# Fitting a nanobody to the UPF0102 protein ADN00_15205

A protein surface that mixes charged, polar and greasy groups poses an awkward chemical problem. A binder has to cover the hydrocarbon while finding partners for any polar atoms it shuts away from water. The target here was such a surface, on the UPF0102 protein ADN00_15205 from Chloroflexota, and the binder was a 116-residue nanobody. All structures and outcomes below were predicted by computer, and none was measured.

Target sequence: MKRTKQQTGRIGEQLAADFLTRQGFEIAGRNVRTSSGEIDLLARRGDLLVFVEVKTRTSTRFGFPEEAITPKKMARMMACAEEYLQNHAECDQEWRLDVISILAENSRNDPQIEWFENVFS

Starting nanobody: EVQLVESGGGLVQAGGSLGLSCSASGLTFPLVQMGWYRQAPGKQREFVARIFILGATNYADTVKGRFTISRDNAKNTVYLQMNSLKPEDTAVYYCSSRGQGGPAYWGQGTLVTVSS

Modelled complex:
Amino acid sequence: MKRTKQQTGRIGEQLAADFLTRQGFEIAGRNVRTSSGEIDLLARRGDLLVFVEVKTRTSTRFGFPEEAITPKKMARMMACAEEYLQNHAECDQEWRLDVISILAENSRNDPQIEWFENVFS
Amino acid sequence: EVQLVESGGGLVQAGGSLGLSCSASGLTFPLVQMGWYRQAPGKQREFVARIFILGATNYADTVKGRFTISRDNAKNTVYLQMNSLKPEDTAVYYCSSRGQGGPAYWGQGTLVTVSS
Repeated sequence: MKRTKQQTGRIGEQLAADFLTRQGFEIAGRNVRTSSGEIDLLARRGDLLVFVEVKTRTSTRFGFPEEAITPKKMARMMACAEEYLQNHAECDQEWRLDVISILAENSRNDPQIEWFENVFS
Repeated sequence: EVQLVESGGGLVQAGGSLGLSCSASGLTFPLVQMGWYRQAPGKQREFVARIFILGATNYADTVKGRFTISRDNAKNTVYLQMNSLKPEDTAVYYCSSRGQGGPAYWGQGTLVTVSS
């Protein structure tokens, strides 16, 4: 059974949001638009704000491959985050960029989630 | 070892202008956000201005329109241009840096005195 790209993305984002909630985060925003692009998830835990890119795949593979974000994608993520921060004045807030990679097959396997913290360090 | 060295402080009359600079070493300057904080005698340190990695900026409400933060990545230096200075701007000004998800580093401070 094949899902659309849009359906796959929504499932992946929900799985990532549920995962972050289990890690103690509150989901402060989803699909937040900026002039530089869209932020998939915005999560908060205490004084930490995390801008999250969600990568969802449905192909069958052994484990997760080594995850790579292109320099162009990282720059876009950073531009979105800085635009958000410039317009939402919490001046002392700690923040970072994370990637959550999800392998979500349509069938019976549990989704495999890999969390890459602070990817722009 | 991370080092942040402020300069440019001094005595200036109210209504005047003063430029501060902060030279950074021991870090990958283009990959850190930079900021200025200040502490007046007997008060808590307060945020003044911040510049992010791609150049977006934040300012405290008390300095908006009067102060401008900028950075020069080729010189590993962040600047604070202070215009229309008031006696209440008198403080020790500290440069700060922070990588994402990491600790903040601080300079030793430079004194700015604004006389009435």

Residues are numbered sequentially along each chain, without an antibody numbering scheme. Each trial made one substitution in the current lead, the best design up to that point, and was judged against it.

## CDR2 and the target's helix

The first trial was T57→Y, in the binder's CDR2 loop. The starting design had no reliable docked position, so T57 had no contacts to report. A quick pass on T57→Y suggested better predicted binding, and the variant became the current lead. Y57 hydrogen-bonded through its backbone to the target's Q86. Threonine has the same backbone atoms, so that bond alone did not explain the gain.

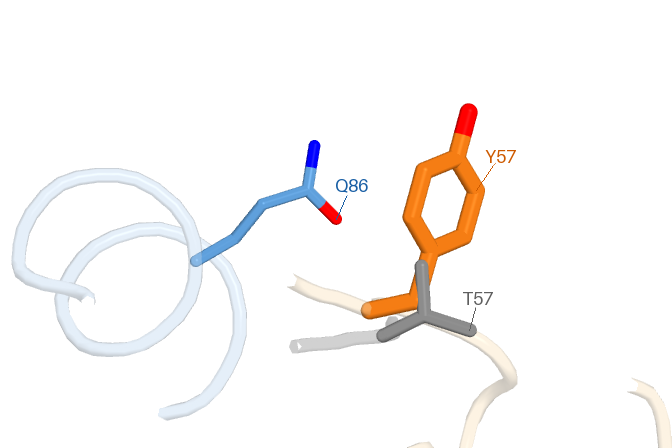
T57→Y near the target's Q86, with the old side chain in gray, the new one in orange and target residues in blue. In every panel, a dashed line is a polar contact in that particular model; the text counts only contacts that most of the models share.

Next came I53→T. The isoleucine lay against the target's M78 and F120, and its backbone hydrogen-bonded to the target's E82. In this binder, I53→T sharply reduced predicted binding and was dropped. The variant could not be placed with confidence. Threonine is smaller and carries a hydroxyl, which probably made it a poor cover for two greasy side chains.

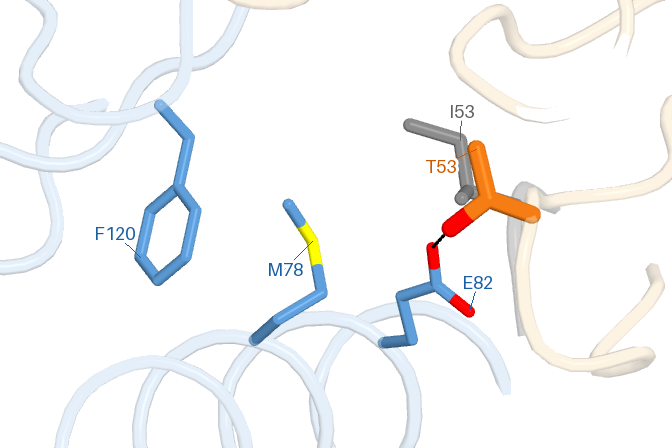
I53→T with the target's M78, E82 and F120.

## CDR3 and the target's strand

Q100→W changed a CDR3 glutamine that rested on the target's W95 and F120 and made a backbone hydrogen bond to its N118. The substitution was a large loss for predicted binding and was discarded. No dependable complex emerged. Aromatic neighbors might seem to invite tryptophan, but its rigid double ring may have been too bulky for a space that held a slender amide.

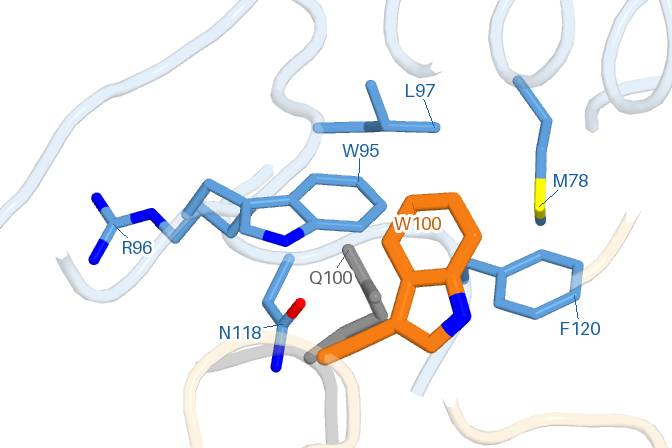
Q100→W with the target's M78, W95, R96, L97, N118 and F120.

One position along, G101→F replaced a glycine joined to the target's W95 by a backbone-to-backbone hydrogen bond. G101→F seemed to hurt modelled binding badly, so glycine stayed. Again the nanobody had no convincing placement. Glycine allows close approach and unusual backbone angles, and a phenylalanine may have denied the loop either one.

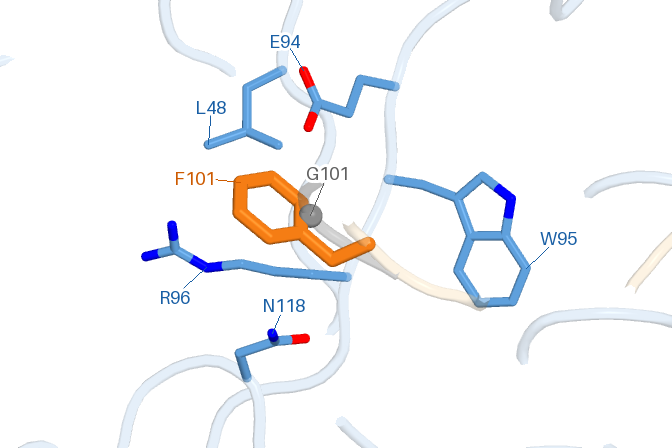
G101→F with the target's L48, E94, W95, R96 and N118.

## The helix face and the CDR1 flank

Back in CDR2, A56→H replaced a small side chain that touched the target's E82 and Q86. In this binder, A56→H greatly boosted predicted binding, and the variant took over as the current lead. Histidine kept both contacts, reached the target's E83 and added a hydrogen bond to E82, although the binder's I53 lost its contact with the target's M78. An imidazole can donate a hydrogen bond while covering more surface than a methyl group, which plausibly suited this acidic stretch of helix.

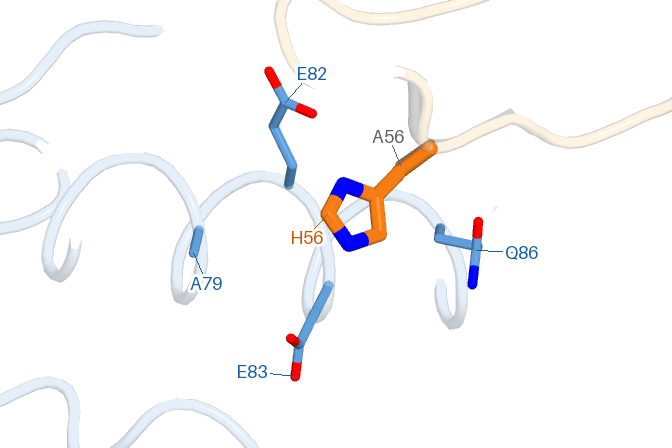
A56→H with the target's A79, E82, E83 and Q86.

F29→S altered a CDR1 residue with no consistent contact on the target. It was a gain for predicted binding and joined T57→Y and A56→H in the current lead. Serine made no lasting contact either, but the interface changed around it. The binder's P30 now met the target's F120, and its V32 met W95 and F120. Meanwhile, the binder's Y37, N58 and R98 lost packing against the target's D92, Q86 and E94, respectively. Removing the ring may have let CDR1 settle against the target's aromatic residues.

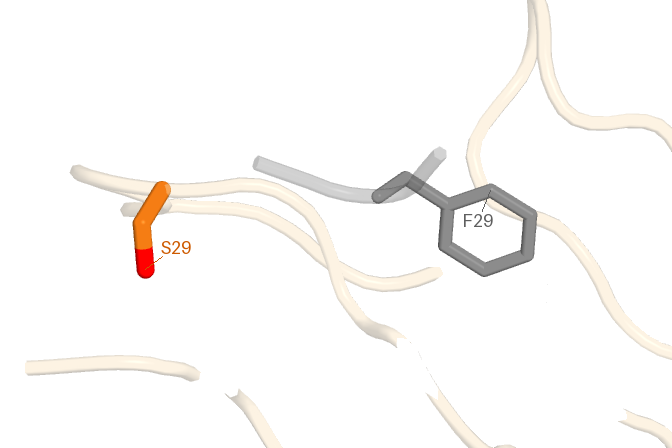
F29→S, with the old binder laid onto the new pose and no target residue close enough to be drawn.

## Around the target's W95 and F120

F52→K put a charge in place of a CDR2 ring that nestled against the target's E82, L85 and W95. On a quick pass, F52→K looked very damaging to predicted binding, and it was set aside. The variant had no trustworthy binding position. A nearby glutamate can make lysine tempting, but a thin, charged chain probably could not replace a broad ring against leucine and tryptophan.

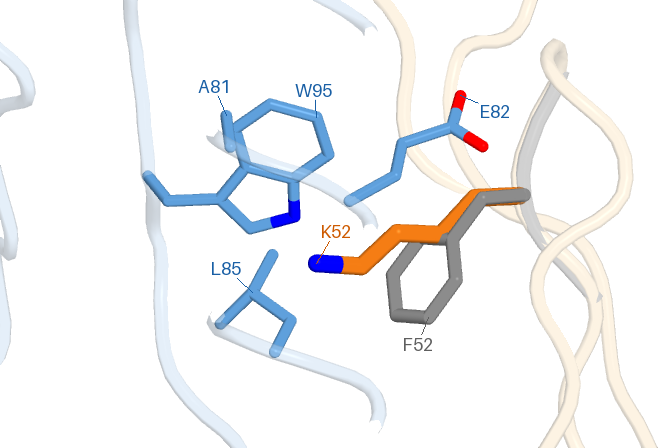
F52→K, with the variant laid onto the earlier design's pose beside the target's A81, E82, L85 and W95.

Q100→R revisited CDR3. In the current lead, the glutamine fitted against the target's R96, L97, N118 and F120. It hydrogen-bonded to the backbones of the last three, with further bonds to N118. In this binder, Q100→R cut predicted binding severely and was not kept. As with tryptophan, no reliable complex formed in the model. Both replacements are larger than glutamine and lack its amide, which both donates and accepts hydrogen bonds. Arginine may also have been repelled by the target's R96.

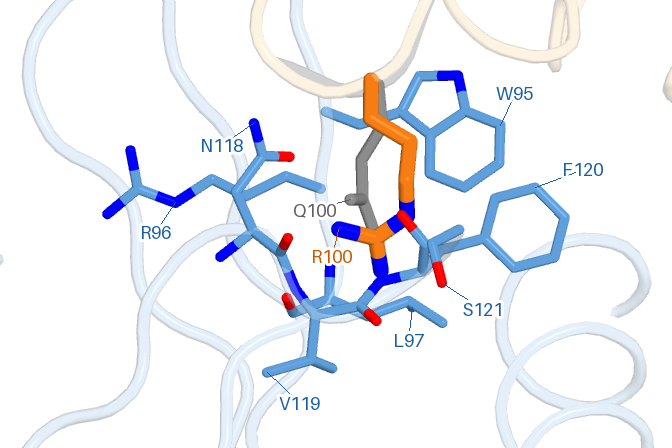
Q100→R, with the variant laid onto the earlier design's pose beside the target's W95, R96, L97, N118, V119, F120 and S121.

## CDR2 along the helix

L54→A trimmed a leucine that covered the target's M78, A79 and E82 and hydrogen-bonded to E82 through its backbone. It was a loss for predicted binding, so leucine remained. Alanine kept the backbone bond but none of the packing. The binder's G55, H56 and N58 picked up contacts along the helix, while N58 lost the target's A89 and the binder's Q100 lost some of its hold on the target's L97 and N118. Those additions apparently could not make up for the missing hydrophobic cover.

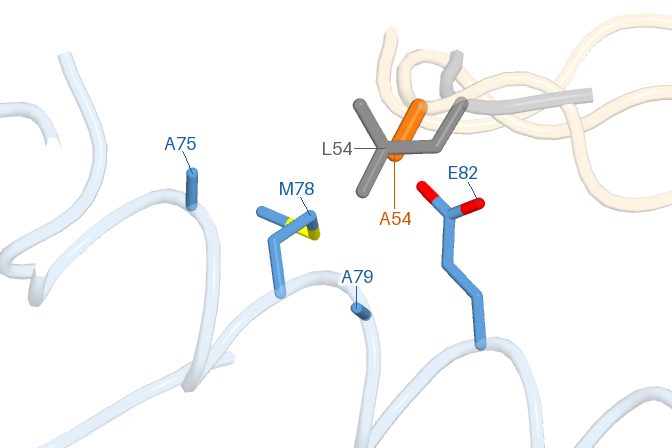
L54→A with the target's A75, M78, A79 and E82.

Y57→N swapped out the tyrosine, whose only contact was its backbone bond to the target's Q86. Y57→N seemed neutral for predicted binding, and the current lead stood. Asparagine kept that bond. Elsewhere, the binder's R98 gained a salt bridge to the target's D92, its N58 traded packing on A89 for Q86, and its Q100 lost a few contacts. The aromatic ring thus appeared dispensable, leaving the earlier advantage over threonine unexplained by contacts.

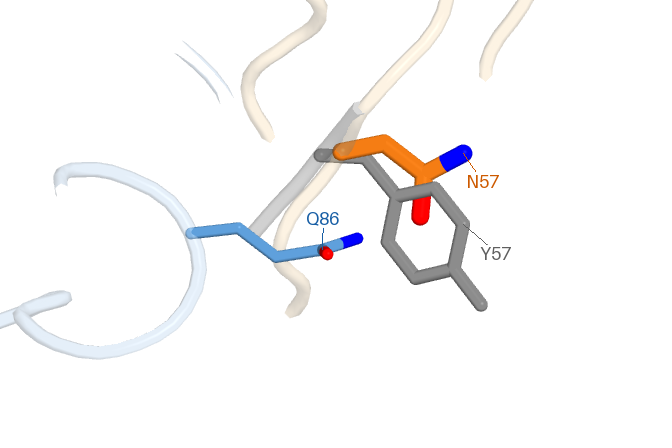
Y57→N with the target's Q86.

N58→D changed an amide that hydrogen-bonded to the backbone of the target's Q86 and leaned on its A89. In this binder, N58→D reduced predicted binding drastically and was rejected. Aspartate only grazed the target's L85, Q86 and A89. The two side chains are nearly the same shape, but a carboxylate cannot donate a hydrogen bond. If asparagine was donating to a backbone carbonyl, the swap left two acceptors facing each other and added a negative charge near an acidic helix.

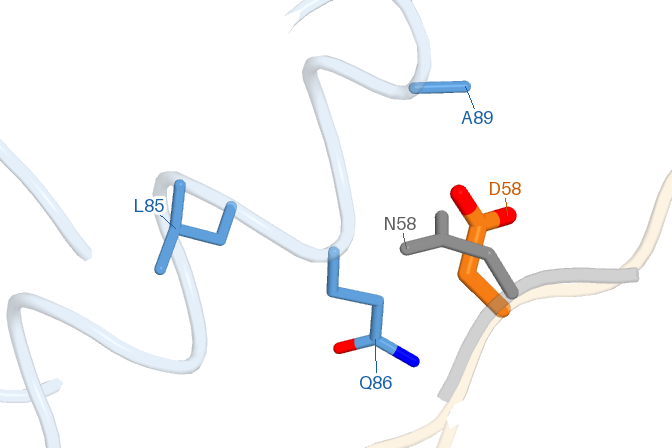
N58→D with the target's L85, Q86 and A89.

## The edges of the interface

P30→N replaced the CDR1 proline that sat against the target's F120 and S121. It was essentially neutral for predicted binding and was not carried forward. Asparagine still touched F120 but no longer S121, which suggested that neither the proline ring nor the S121 contact mattered much.

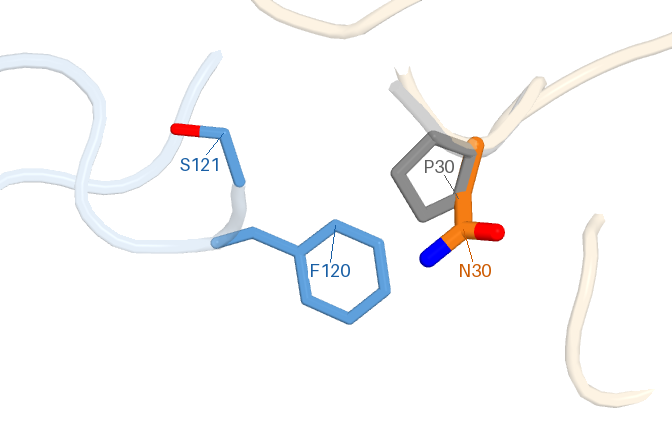
P30→N with the target's F120 and S121.

G102→I added a branched side chain to a CDR3 position that only brushed the target's E94. A quick pass showed little change in predicted binding, so the current lead kept its glycine. Isoleucine hardly reached E94 either. The binder's N58, R98 and P103 gained contacts with the target's Q86, D92 and E94, respectively, while its Q100 lost some with L97 and N118. Unlike position 101, this peripheral spot seemed to have room for bulk, though no use for it.

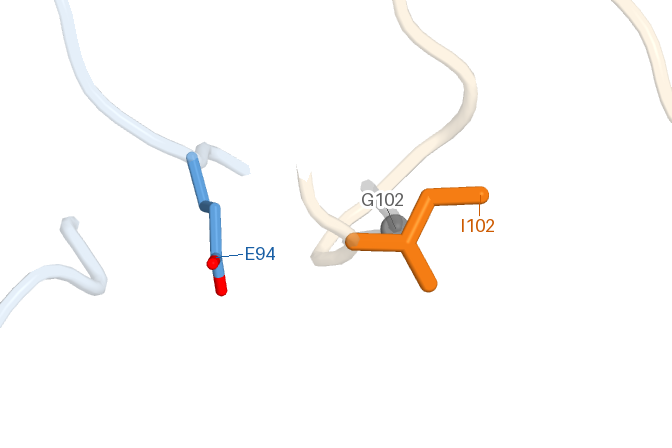
G102→I with the target's E94.

## The hydrophobic side chains of CDR2

Y57→F removed the hydroxyl from the residue whose backbone bonded to the target's Q86. In this binder, Y57→F did not appreciably alter predicted binding, and tyrosine was retained. The backbone bond survived, while the binder's Q100 lost packing on the target's L97 and a hydrogen bond to N118. Tyrosine, asparagine and phenylalanine all performed alike, and only threonine lagged. Its branching next to the backbone might have disfavored the loop's shape, but that remained a guess.

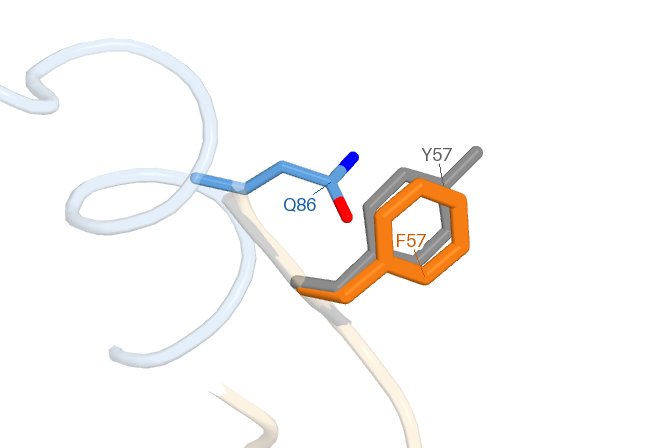
Y57→F with the target's Q86.

F52→I exchanged the ring lying against the target's E82, L85 and W95 for a branched aliphatic group. It was a heavy loss for predicted binding, and phenylalanine stayed. Isoleucine touched the same three residues, but the nanobody docked differently. Taken with the lysine result, this suggested that being greasy was not enough, and that the size and flat face of the ring helped set the binder's orientation.

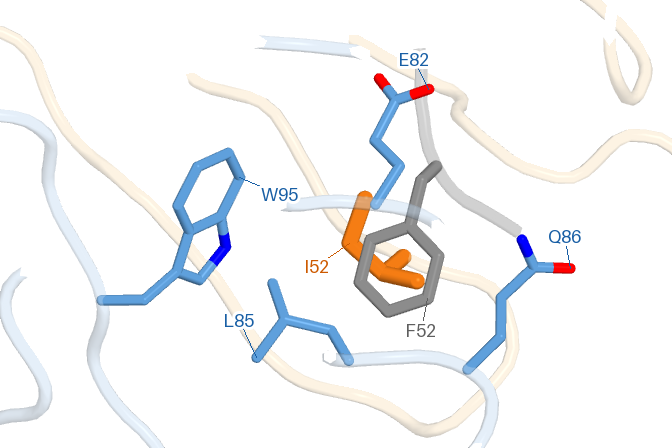
F52→I with the target's E82, L85, Q86 and W95.

I53→L rearranged the branching of a side chain that, in the current lead, touched the target's M78 and F120, with a backbone bond to E82. I53→L seemed to leave predicted binding about where it was, and it was not adopted. Leucine kept F120 and the backbone bond but lost M78. Since leucine was tolerated and threonine was not, hydrophobic bulk probably mattered more here than exact shape.

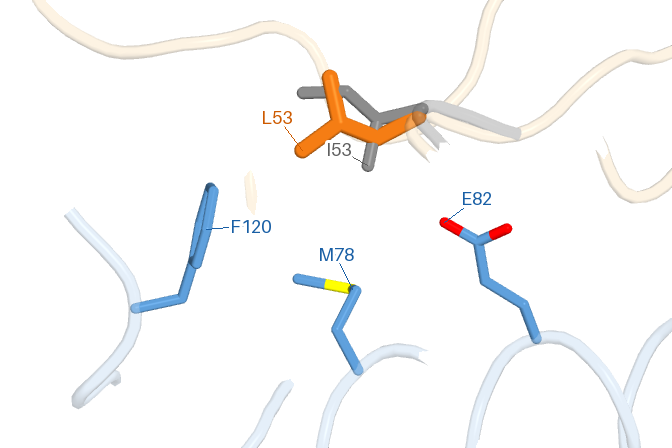
I53→L with the target's M78, E82 and F120.

## What this target wants from a binder

The best design overall carried F29→S + A56→H + T57→Y. It had a confidently modelled interface and far better predicted binding than the start.

Final nanobody: EVQLVESGGGLVQAGGSLGLSCSASGLTSPLVQMGWYRQAPGKQREFVARIFILGHYNYADTVKGRFTISRDNAKNTVYLQMNSLKPEDTAVYYCSSRGQGGPAYWGQGTLVTVSS

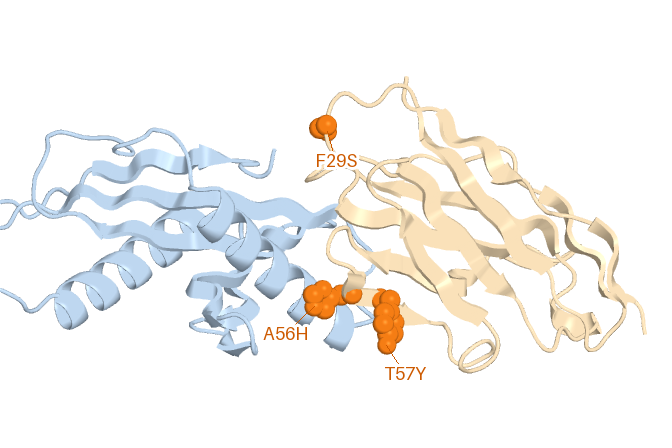
The final complex, with the target in pale blue, the binder in pale orange and side chains that differ from the start as orange spheres.

The predictions favor a hydrophobic center in the binder's CDR2: phenylalanine at 52 against the target's L85 and W95, isoleucine or leucine at 53 against F120, and leucine at 54 over M78 and A79. Farther along the target's helix, they favor histidine at 56 to bond with E82 and a neutral amide at 58 to meet the backbone of Q86. In CDR3, they favor glutamine at 100, bonded to the target's backbone, and glycine at 101, paired with its W95. The binder's Q33, Y37 and R50 also made hydrogen bonds in the final model but were never varied.

Other binder positions were looser. Position 57 accepted tyrosine, phenylalanine or asparagine, and 30 and 102 each tolerated the replacement tried. Serine was preferred to phenylalanine at 29, apparently indirectly. The predictions argue against losing the ring at 52, shrinking 53 or 54, placing an acid at 58, and adding bulk at 100 or 101.